# Reading a minibinder's interface with a probable 6-phosphogluconolactonase

The target is a probable 6-phosphogluconolactonase from Mesangiospermae.

Target sequence: MSEASGFPQFDLMLLGMGPDGHVASLFPGHPLLQEKEKWVTFIEDSPKPPPERITFTLPVINSSSNIALVVPGASKADAVYTALGGGSKNPISLPVQMVSPEGELVWFLDKGAASKL

Starting binder sequence: MIRLYLEIDEDENGAWLYDRRTGEYVYIEKRGDWYYFLLFDKEIYVYIDDDDEFYPYTKENNVEIR

Predicted starting complex, target first:
């Protein structure tokens, strides 16, 4: 466990991403995306079963030294385009776009996930 | 930010992971049904199922999988 910066710090976090752009159990439009102080929280209205879950908050995720987003499959292509596509200046709308580690952010994409890039 | 593209080797003994922007490549080997690689000096194994879902595994300390 790293220094007492107010949040636990991992050397590396491996995150998946849903087709809707969610990470951990932080779903698009959910008020928990605005949590700035808690390390973990309870969500009871997850649109993905089961509806009741415990999740790390964005401050904990973003306290990681490095984050690897592991995103295989064509079902992810729309969210990948929203997050990484060129030419758009749309506001940040997906949870995956809020992921910002202290060090490196790495996206692992296969051909399907990258098909719209 | 770094974007790495996975391309399964034609003989399925491993995969190439490459950064299309820099032209840099790394080979990841298959050990049984799992791909193995080092990421930030951590040993990482990954399984990709028939639905293209990614299942990472590690015994390394201070690595979190979510």
């Amino acid at each position: 466990m790293s220094e007492a910066s107010g949040f636990p710090q991992f050397d590396l976090m491996l995150l998946g991403m849903g087709p809707d752009g969610h990470v951990a159990s932080l779903f698009p439009g959910h008020p928990l995306l605005q949590e700035k102080e808690k390390w973990v929280t309870f969500i009871e209205d997850s649109p993905k079963p089961p509806p009741e879950r415990i999740t790390f908050t964005l401050p904990v995720i973003n306290s990681s030294s490095n984050i690897a987003l592991v995103v295989p499959g064509a079902s992810k292509a729309d969210a990948v385009y929203t997050a990484l596509g060129g030419g758009s200046k749309n506001p940040i709308s997906l949870p995956v776009q809020m992921v910002s580690p202290e060090g490196e952010l790495v996206w692992f994409l296969d051909k399907g996930a990258a098909s719209k890039l | 930010m770094i974007r790495l593209y996975l391309e399964i080797d034609e003989d399925e003994n491993g995969a190439w992971l490459y950064d299309r922007r820099t032209g840099e490549y790394v080979y990841i080997e298959k050990r049984g049904d799992w791909y193995y690689f080092l990421l930030f000096d951590k040993e990482i194994y990954v399984y990709i199922d028939d639905d293209d879902e990614f299942y990472p595994y590690t015994k390394e300390n201070n690595v979190e999988i979510r």

All structures and binding outcomes here are computed, not measured.

## The binder's C-terminal strand and nearby loops

Binder E64 rests against target F10, M13 and F56 and forms backbone hydrogen bonds with target L12 and L14. Does E64A leave the target more firmly bound than the starting design does?

Yes, the prediction is firmer binding, and this mutant becomes the incumbent, the best design so far and the base for further substitutions. Alanine keeps the same contacts. It probably suits this nonpolar patch because it spares the cost of partly burying a charge.

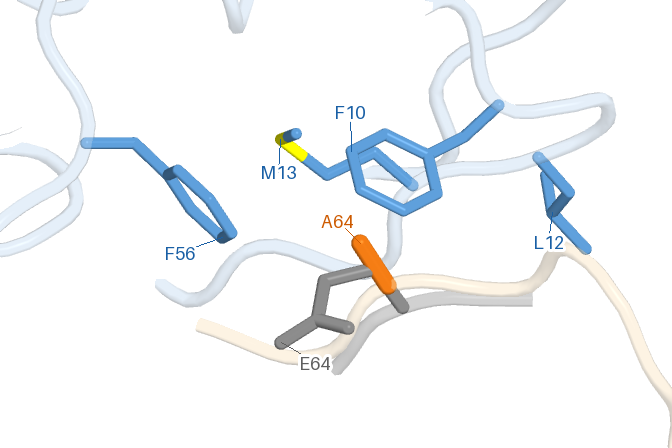
E64A beside target F10, L12, M13 and F56, with the old side chain gray, the new one orange and target residues blue. The close-ups each come from a single predicted structure, whose polar contacts are dashed; the text goes by what most predictions agree on, which may be fewer bonds.

Binder F40 sits in a loop against target L12, N66, E104 and V106, while binder N62, in another loop, touches target F10 and hydrogen-bonds to target D11. Is F40G/N62F predicted to bind more strongly?

No, it is predicted to bind far more weakly. The binder cannot be placed with confidence, so its new contacts are unknown. Losing the ring at position 40 or the polar amide at 62 could each be costly, and this mutant cannot separate them.

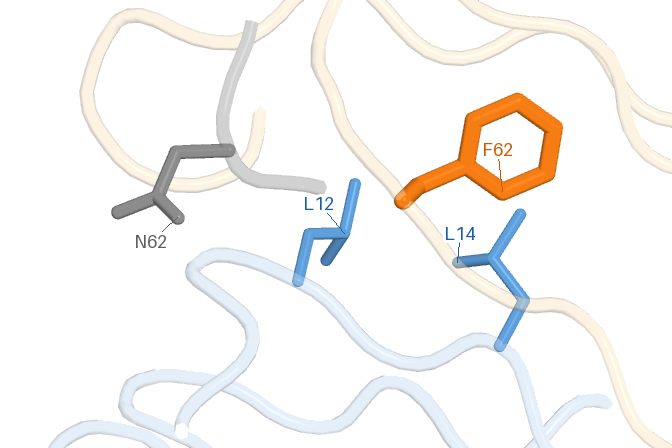
N62F near target L12 and L14, with the old binder laid onto the new pose.

The binder's terminal R66 lies against target A24 and F56 and hydrogen-bonds to the backbone of target L14 and I54. True or false: R66F would boost affinity.

False; predicted affinity stays about level, and arginine remains. Phenylalanine meets target M13, L15, A24 and F56, with backbone bonds to target L14 and G16. The added nonpolar contact may only offset the lost bond to target I54.

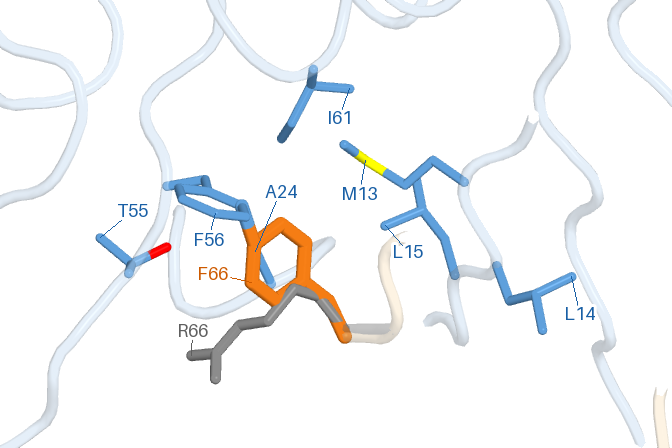
R66F among target M13, L14, L15, A24 and F56.

## The binder's sheet and its N-terminal edge

Binder E53, on the sixth strand, only grazes target K48. How does E53K change affinity?

It is predicted to leave it about unchanged, so the incumbent stands. The new lysine finds no lasting partner on the target. Reversing a charge probably matters little where the side chain can turn toward water.

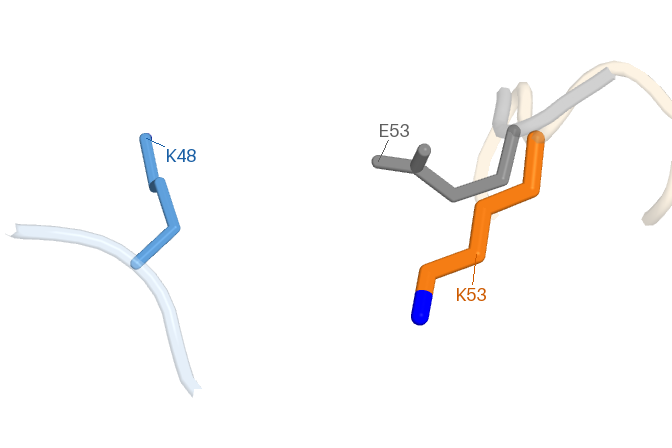
E53K near target K48.

On the binder's first strand, R3 forms a salt bridge with target E104, leans on target V106 and pairs its backbone with target L105 and W107. Would R3N hurt the binder's grip?

Yes, modelled binding weakens, and the substitution is dropped. Asparagine makes no stable target contact. Binder L4 moves from target L84 and W107 to target V106, and binder L6 takes up a backbone bond with target L109. The strand seems to slip by one residue, toward its alignment in the starting model, suggesting that arginine helps hold the incumbent's register.

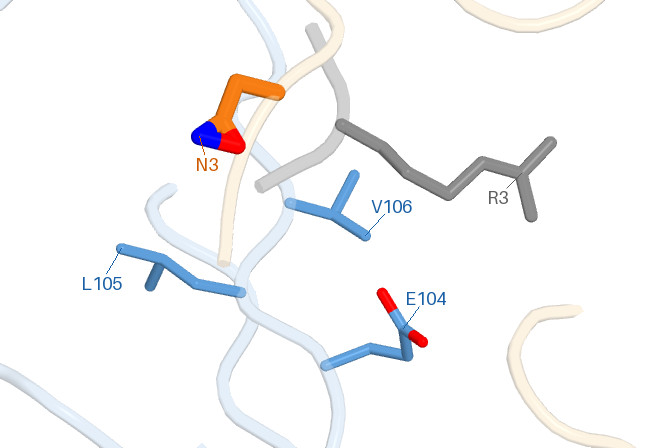
R3N beside target E104, L105 and V106.

Binder F40 nestles among target L12, N66, E104 and V106. Does F40W hold the target more firmly than the incumbent does?

No, the predicted hold is about as firm, and phenylalanine stays. Tryptophan keeps the same neighbors and adds a hydrogen bond to target E104. Either ring seems to fill the site, and the new bond may do little more than replace one with water.

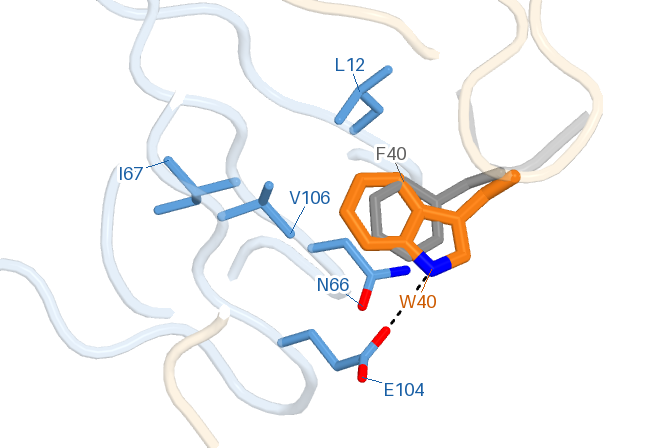
F40W among target L12, N66, I67, E104 and V106.

Binder I44, on the fifth strand, presses against target L12 and L14. Is I44M predicted to bind more strongly?

No, it is predicted to bind more weakly and is set aside. Methionine reaches the same leucines, but binder I65 loses touch with target L14. The compact, branched isoleucine may support this cluster better than a longer, flexible chain.

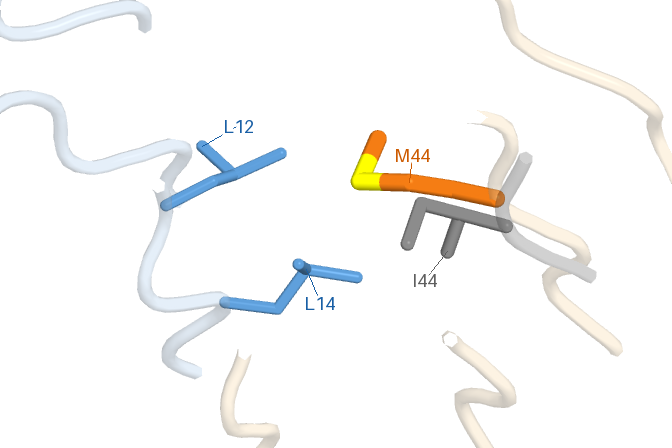
I44M against target L12 and L14.

Binder M1 touches target E104 and makes backbone hydrogen bonds with target G103 and L105. True or false: M1Y would raise affinity.

False; computed affinity goes down, so methionine stays. Tyrosine retains only the backbone bond to target L105. Binder E7 also loses its bond to the backbone of target K111, although binder R66 gains one to target G16. The bulky ring may unsettle the first strand.

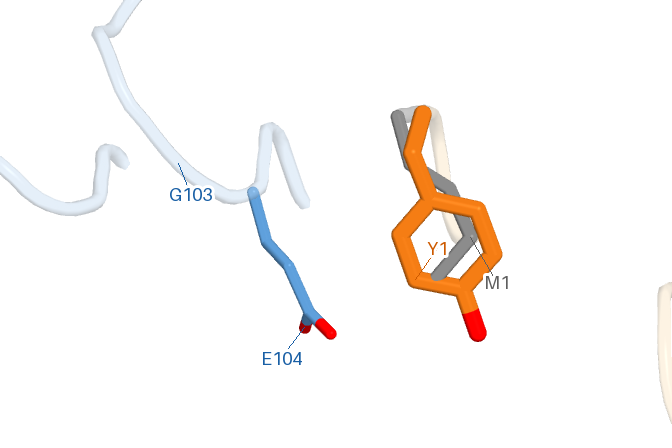
M1Y beside target G103 and E104.

Binder E7 hydrogen-bonds to the backbone of target L109 and K111 and lies against the like-charged target D110. Binder F40 covers target L12, N66, E104 and V106. How does E7A/F40L change affinity?

It probably lowers it, by the prediction, and neither substitution is kept. Alanine still contacts target L109 and D110 but loses the bond to target K111, while leucine reaches only target N66. Binder P56 also parts from target L14. These losses plausibly outweigh any relief of charge repulsion, though neither substitution can be blamed alone.

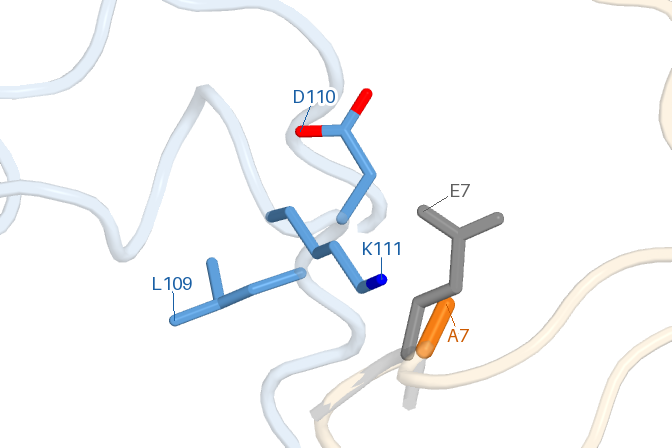
E7A beside target L109, D110 and K111.

Binder E53 has only a glancing contact with target K48. Would E53V hurt the binder's grip?

No, binding is expected to hold steady, and the incumbent is unchanged. Valine has no persistent target contact, and a new backbone bond between binder R66 and target G16 brings no evident gain. With glutamate, lysine and valine faring alike, binder position 53 appears to contribute little.

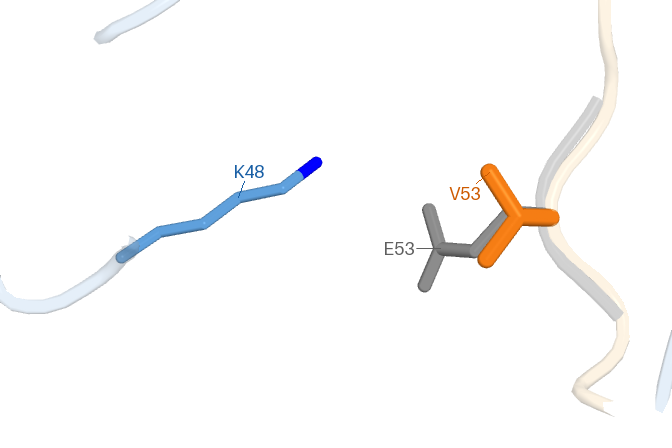
E53V near target K48.

## The surface around target L12 and F108

Binder L39, on the fourth strand, rests on target F108. Does L39I leave the target more firmly bound?

No, modelled binding is about as firm, so leucine remains. Isoleucine touches target L12 and A68 as well as F108, and binder E7 gains contact with target K111, but binder P56 loses target L14. The packing seems to be redistributed without net benefit.

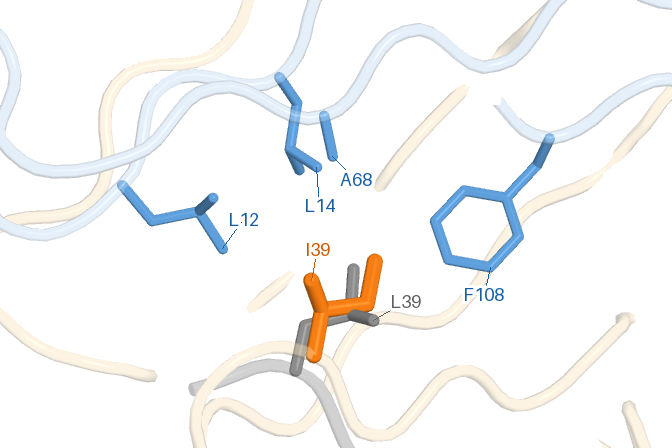
L39I among target L12, L14, A68 and F108.

Binder F37 also lies on target F108, while binder F40 spans target L12, N66, E104 and V106. Is F37Y/F40M predicted to bind more strongly?

No, predicted binding is far weaker, and the pair is discarded. Tyrosine still meets target F108, but methionine keeps only target N66 and E104. Binder N62 shifts toward target L12, giving up its contact with target F10 and its hydrogen bonds to target D11. Losing the ring at position 40 is a plausible cause, but the added hydroxyl at 37 could also be costly to bury.

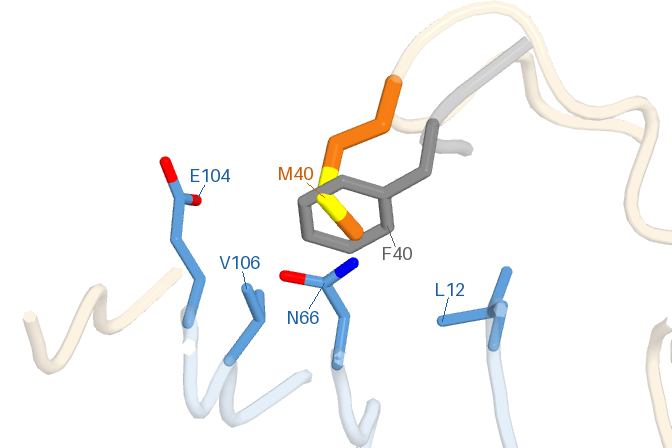
F40M among target L12, N66, E104 and V106.

## The strand pairings at the binder's two ends

Binder Y5 lies over target V106 and F108, with backbone bonds to target W107 and L109, and binder L6 touches target L109. True or false: Y5F/L6I would boost affinity.

True, predicted affinity goes up, and this mutant becomes the incumbent. Phenylalanine preserves the tyrosine's contacts, and isoleucine reaches target A114 as well as L109. Elsewhere, binder E7 gains contact with target K111 and binder V63 loses target L14. Shedding a hydroxyl on a nonpolar surface and reshaping the adjacent side chain may both help, but their shares are unknown.

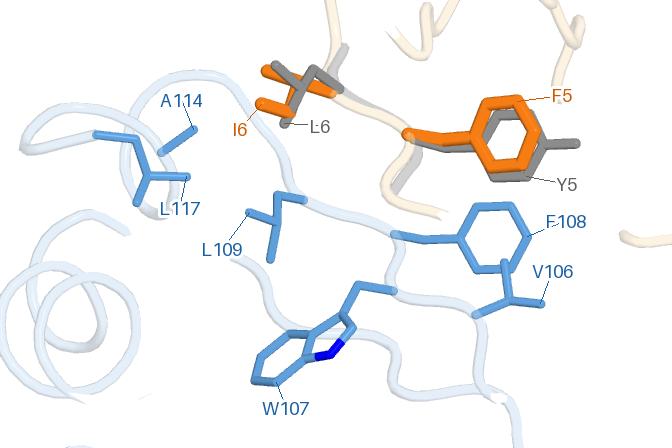
Y5F/L6I along target V106, W107, F108, L109, A114 and L117.

In this incumbent, binder R66 keeps its backbone bond to target L14 but sits near the positively charged target K48 and R53. How does R66A change affinity?

It is predicted to raise it, and the substitution is carried forward. Alanine retains the backbone bond and tucks against target M13 and F56. Binder V63 regains target L14, and the backbone of binder I8 bonds to target K111. Relief of repulsion may contribute, yet R66F also removed the charge without a gain. Small size may therefore matter, or arginine may have been better placed in that earlier incumbent.

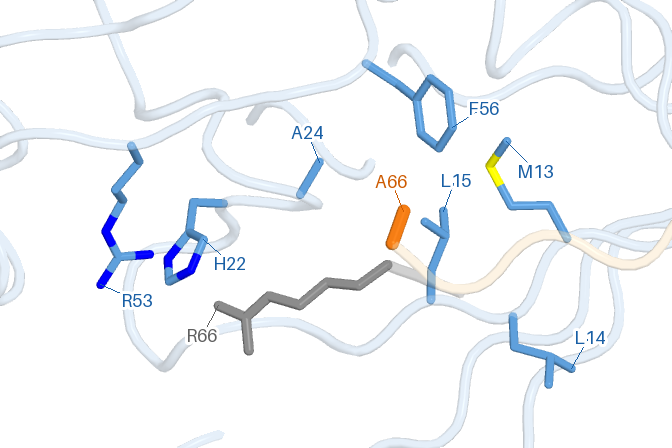
R66A among target M13, L14, L15, A24, R53 and F56.

Binder F5 covers target V106 and F108 and pairs its backbone with target W107 and L109. Would F5L hurt the binder's grip?

No, predicted binding holds steady, though with no gain phenylalanine stays. Leucine loses target V106 but keeps target F108 and the backbone bonds. A ring appears unnecessary here, provided a nonpolar side chain is present and the strands remain paired.

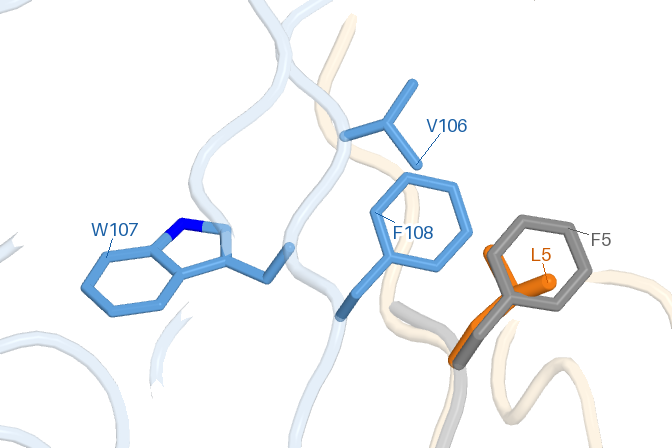
F5L beside target V106, W107 and F108.

Binder L4, on the other face of the first strand, contacts target L84, W107 and L109. Does L4I hold the target more firmly than the incumbent does?

Yes, the computed hold is firmer, and this mutant takes over. Isoleucine keeps target L84 and W107 but not L109. Binder L39 gains target L12, while binder I8 loses its bond to target K111. These contacts do not clearly explain the gain; the preference of β-branched residues for strands is one possible reason.

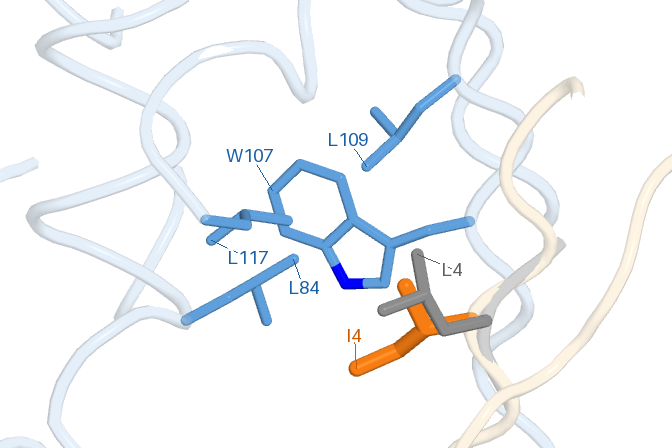
L4I among target L84, W107, L109 and L117.

Binder I6 sits against target L109 and A114. Is I6M predicted to bind more strongly?

No, the prediction is comparable, and isoleucine is retained. Methionine keeps target A114 and exchanges target L109 for L117, while binder N62 gains a hydrogen bond to the backbone of target M1. One nonpolar contact seems to stand in for another.

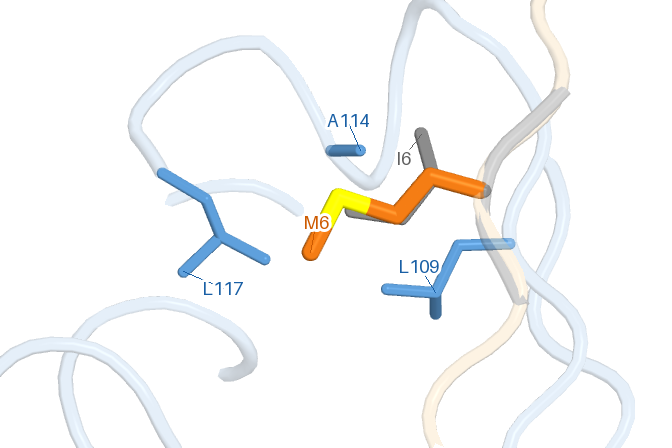
I6M beside target L109, A114 and L117.

## The whole interface

The best design carries L4I/Y5F/L6I/E64A/R66A. It is predicted to bind far better than the start, and its interface is modelled with confidence.

Final binder sequence: MIRIFIEIDEDENGAWLYDRRTGEYVYIEKRGDWYYFLLFDKEIYVYIDDDDEFYPYTKENNVAIA

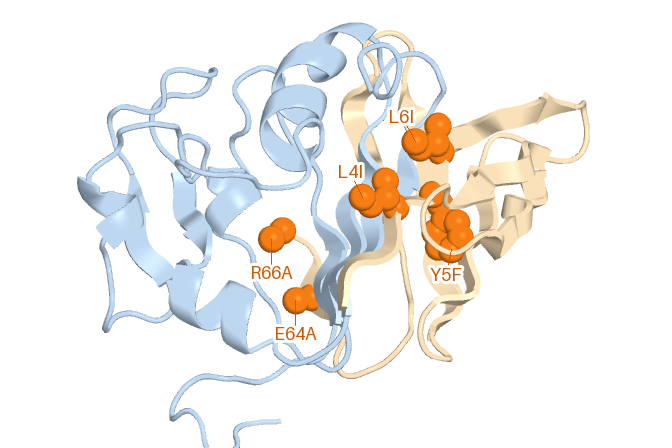
The whole final complex, with the target pale blue, the binder pale orange and side chains that differ from the start as orange spheres.

The predictions favor a binder that pairs its backbone with the target at both ends. Binder positions 1, 3, 5 and 7 run along target L105 to L109, and binder positions 62, 64 and 66 along target D11 to L14. On the binder's first strand, they favor methionine over tyrosine at 1, arginine at 3 facing target E104, isoleucine at 4, and nonpolar side chains at 5 and 6, where there is some freedom of shape. At the other end, they favor alanine over the long, charged originals at 64 and 66, next to target M13.

Between these edges, binder F37, L39 and I44 cover the nonpolar surface of target L12, L14 and F108, with isoleucine preferred to methionine at 44. Binder position 40 accepts phenylalanine or tryptophan. Every mutant without a ring there fares worse, although each also carries a second substitution. Binder position 53 tolerates varied side chains, even though E53 forms a salt bridge with target K48 in the final model.

On these predictions, the things to avoid are charge pressed into the nonpolar patch, substitutions that shift the first strand's register, and probably the loss of the ring at binder position 40. Extra contacts alone are no assurance of better predicted binding.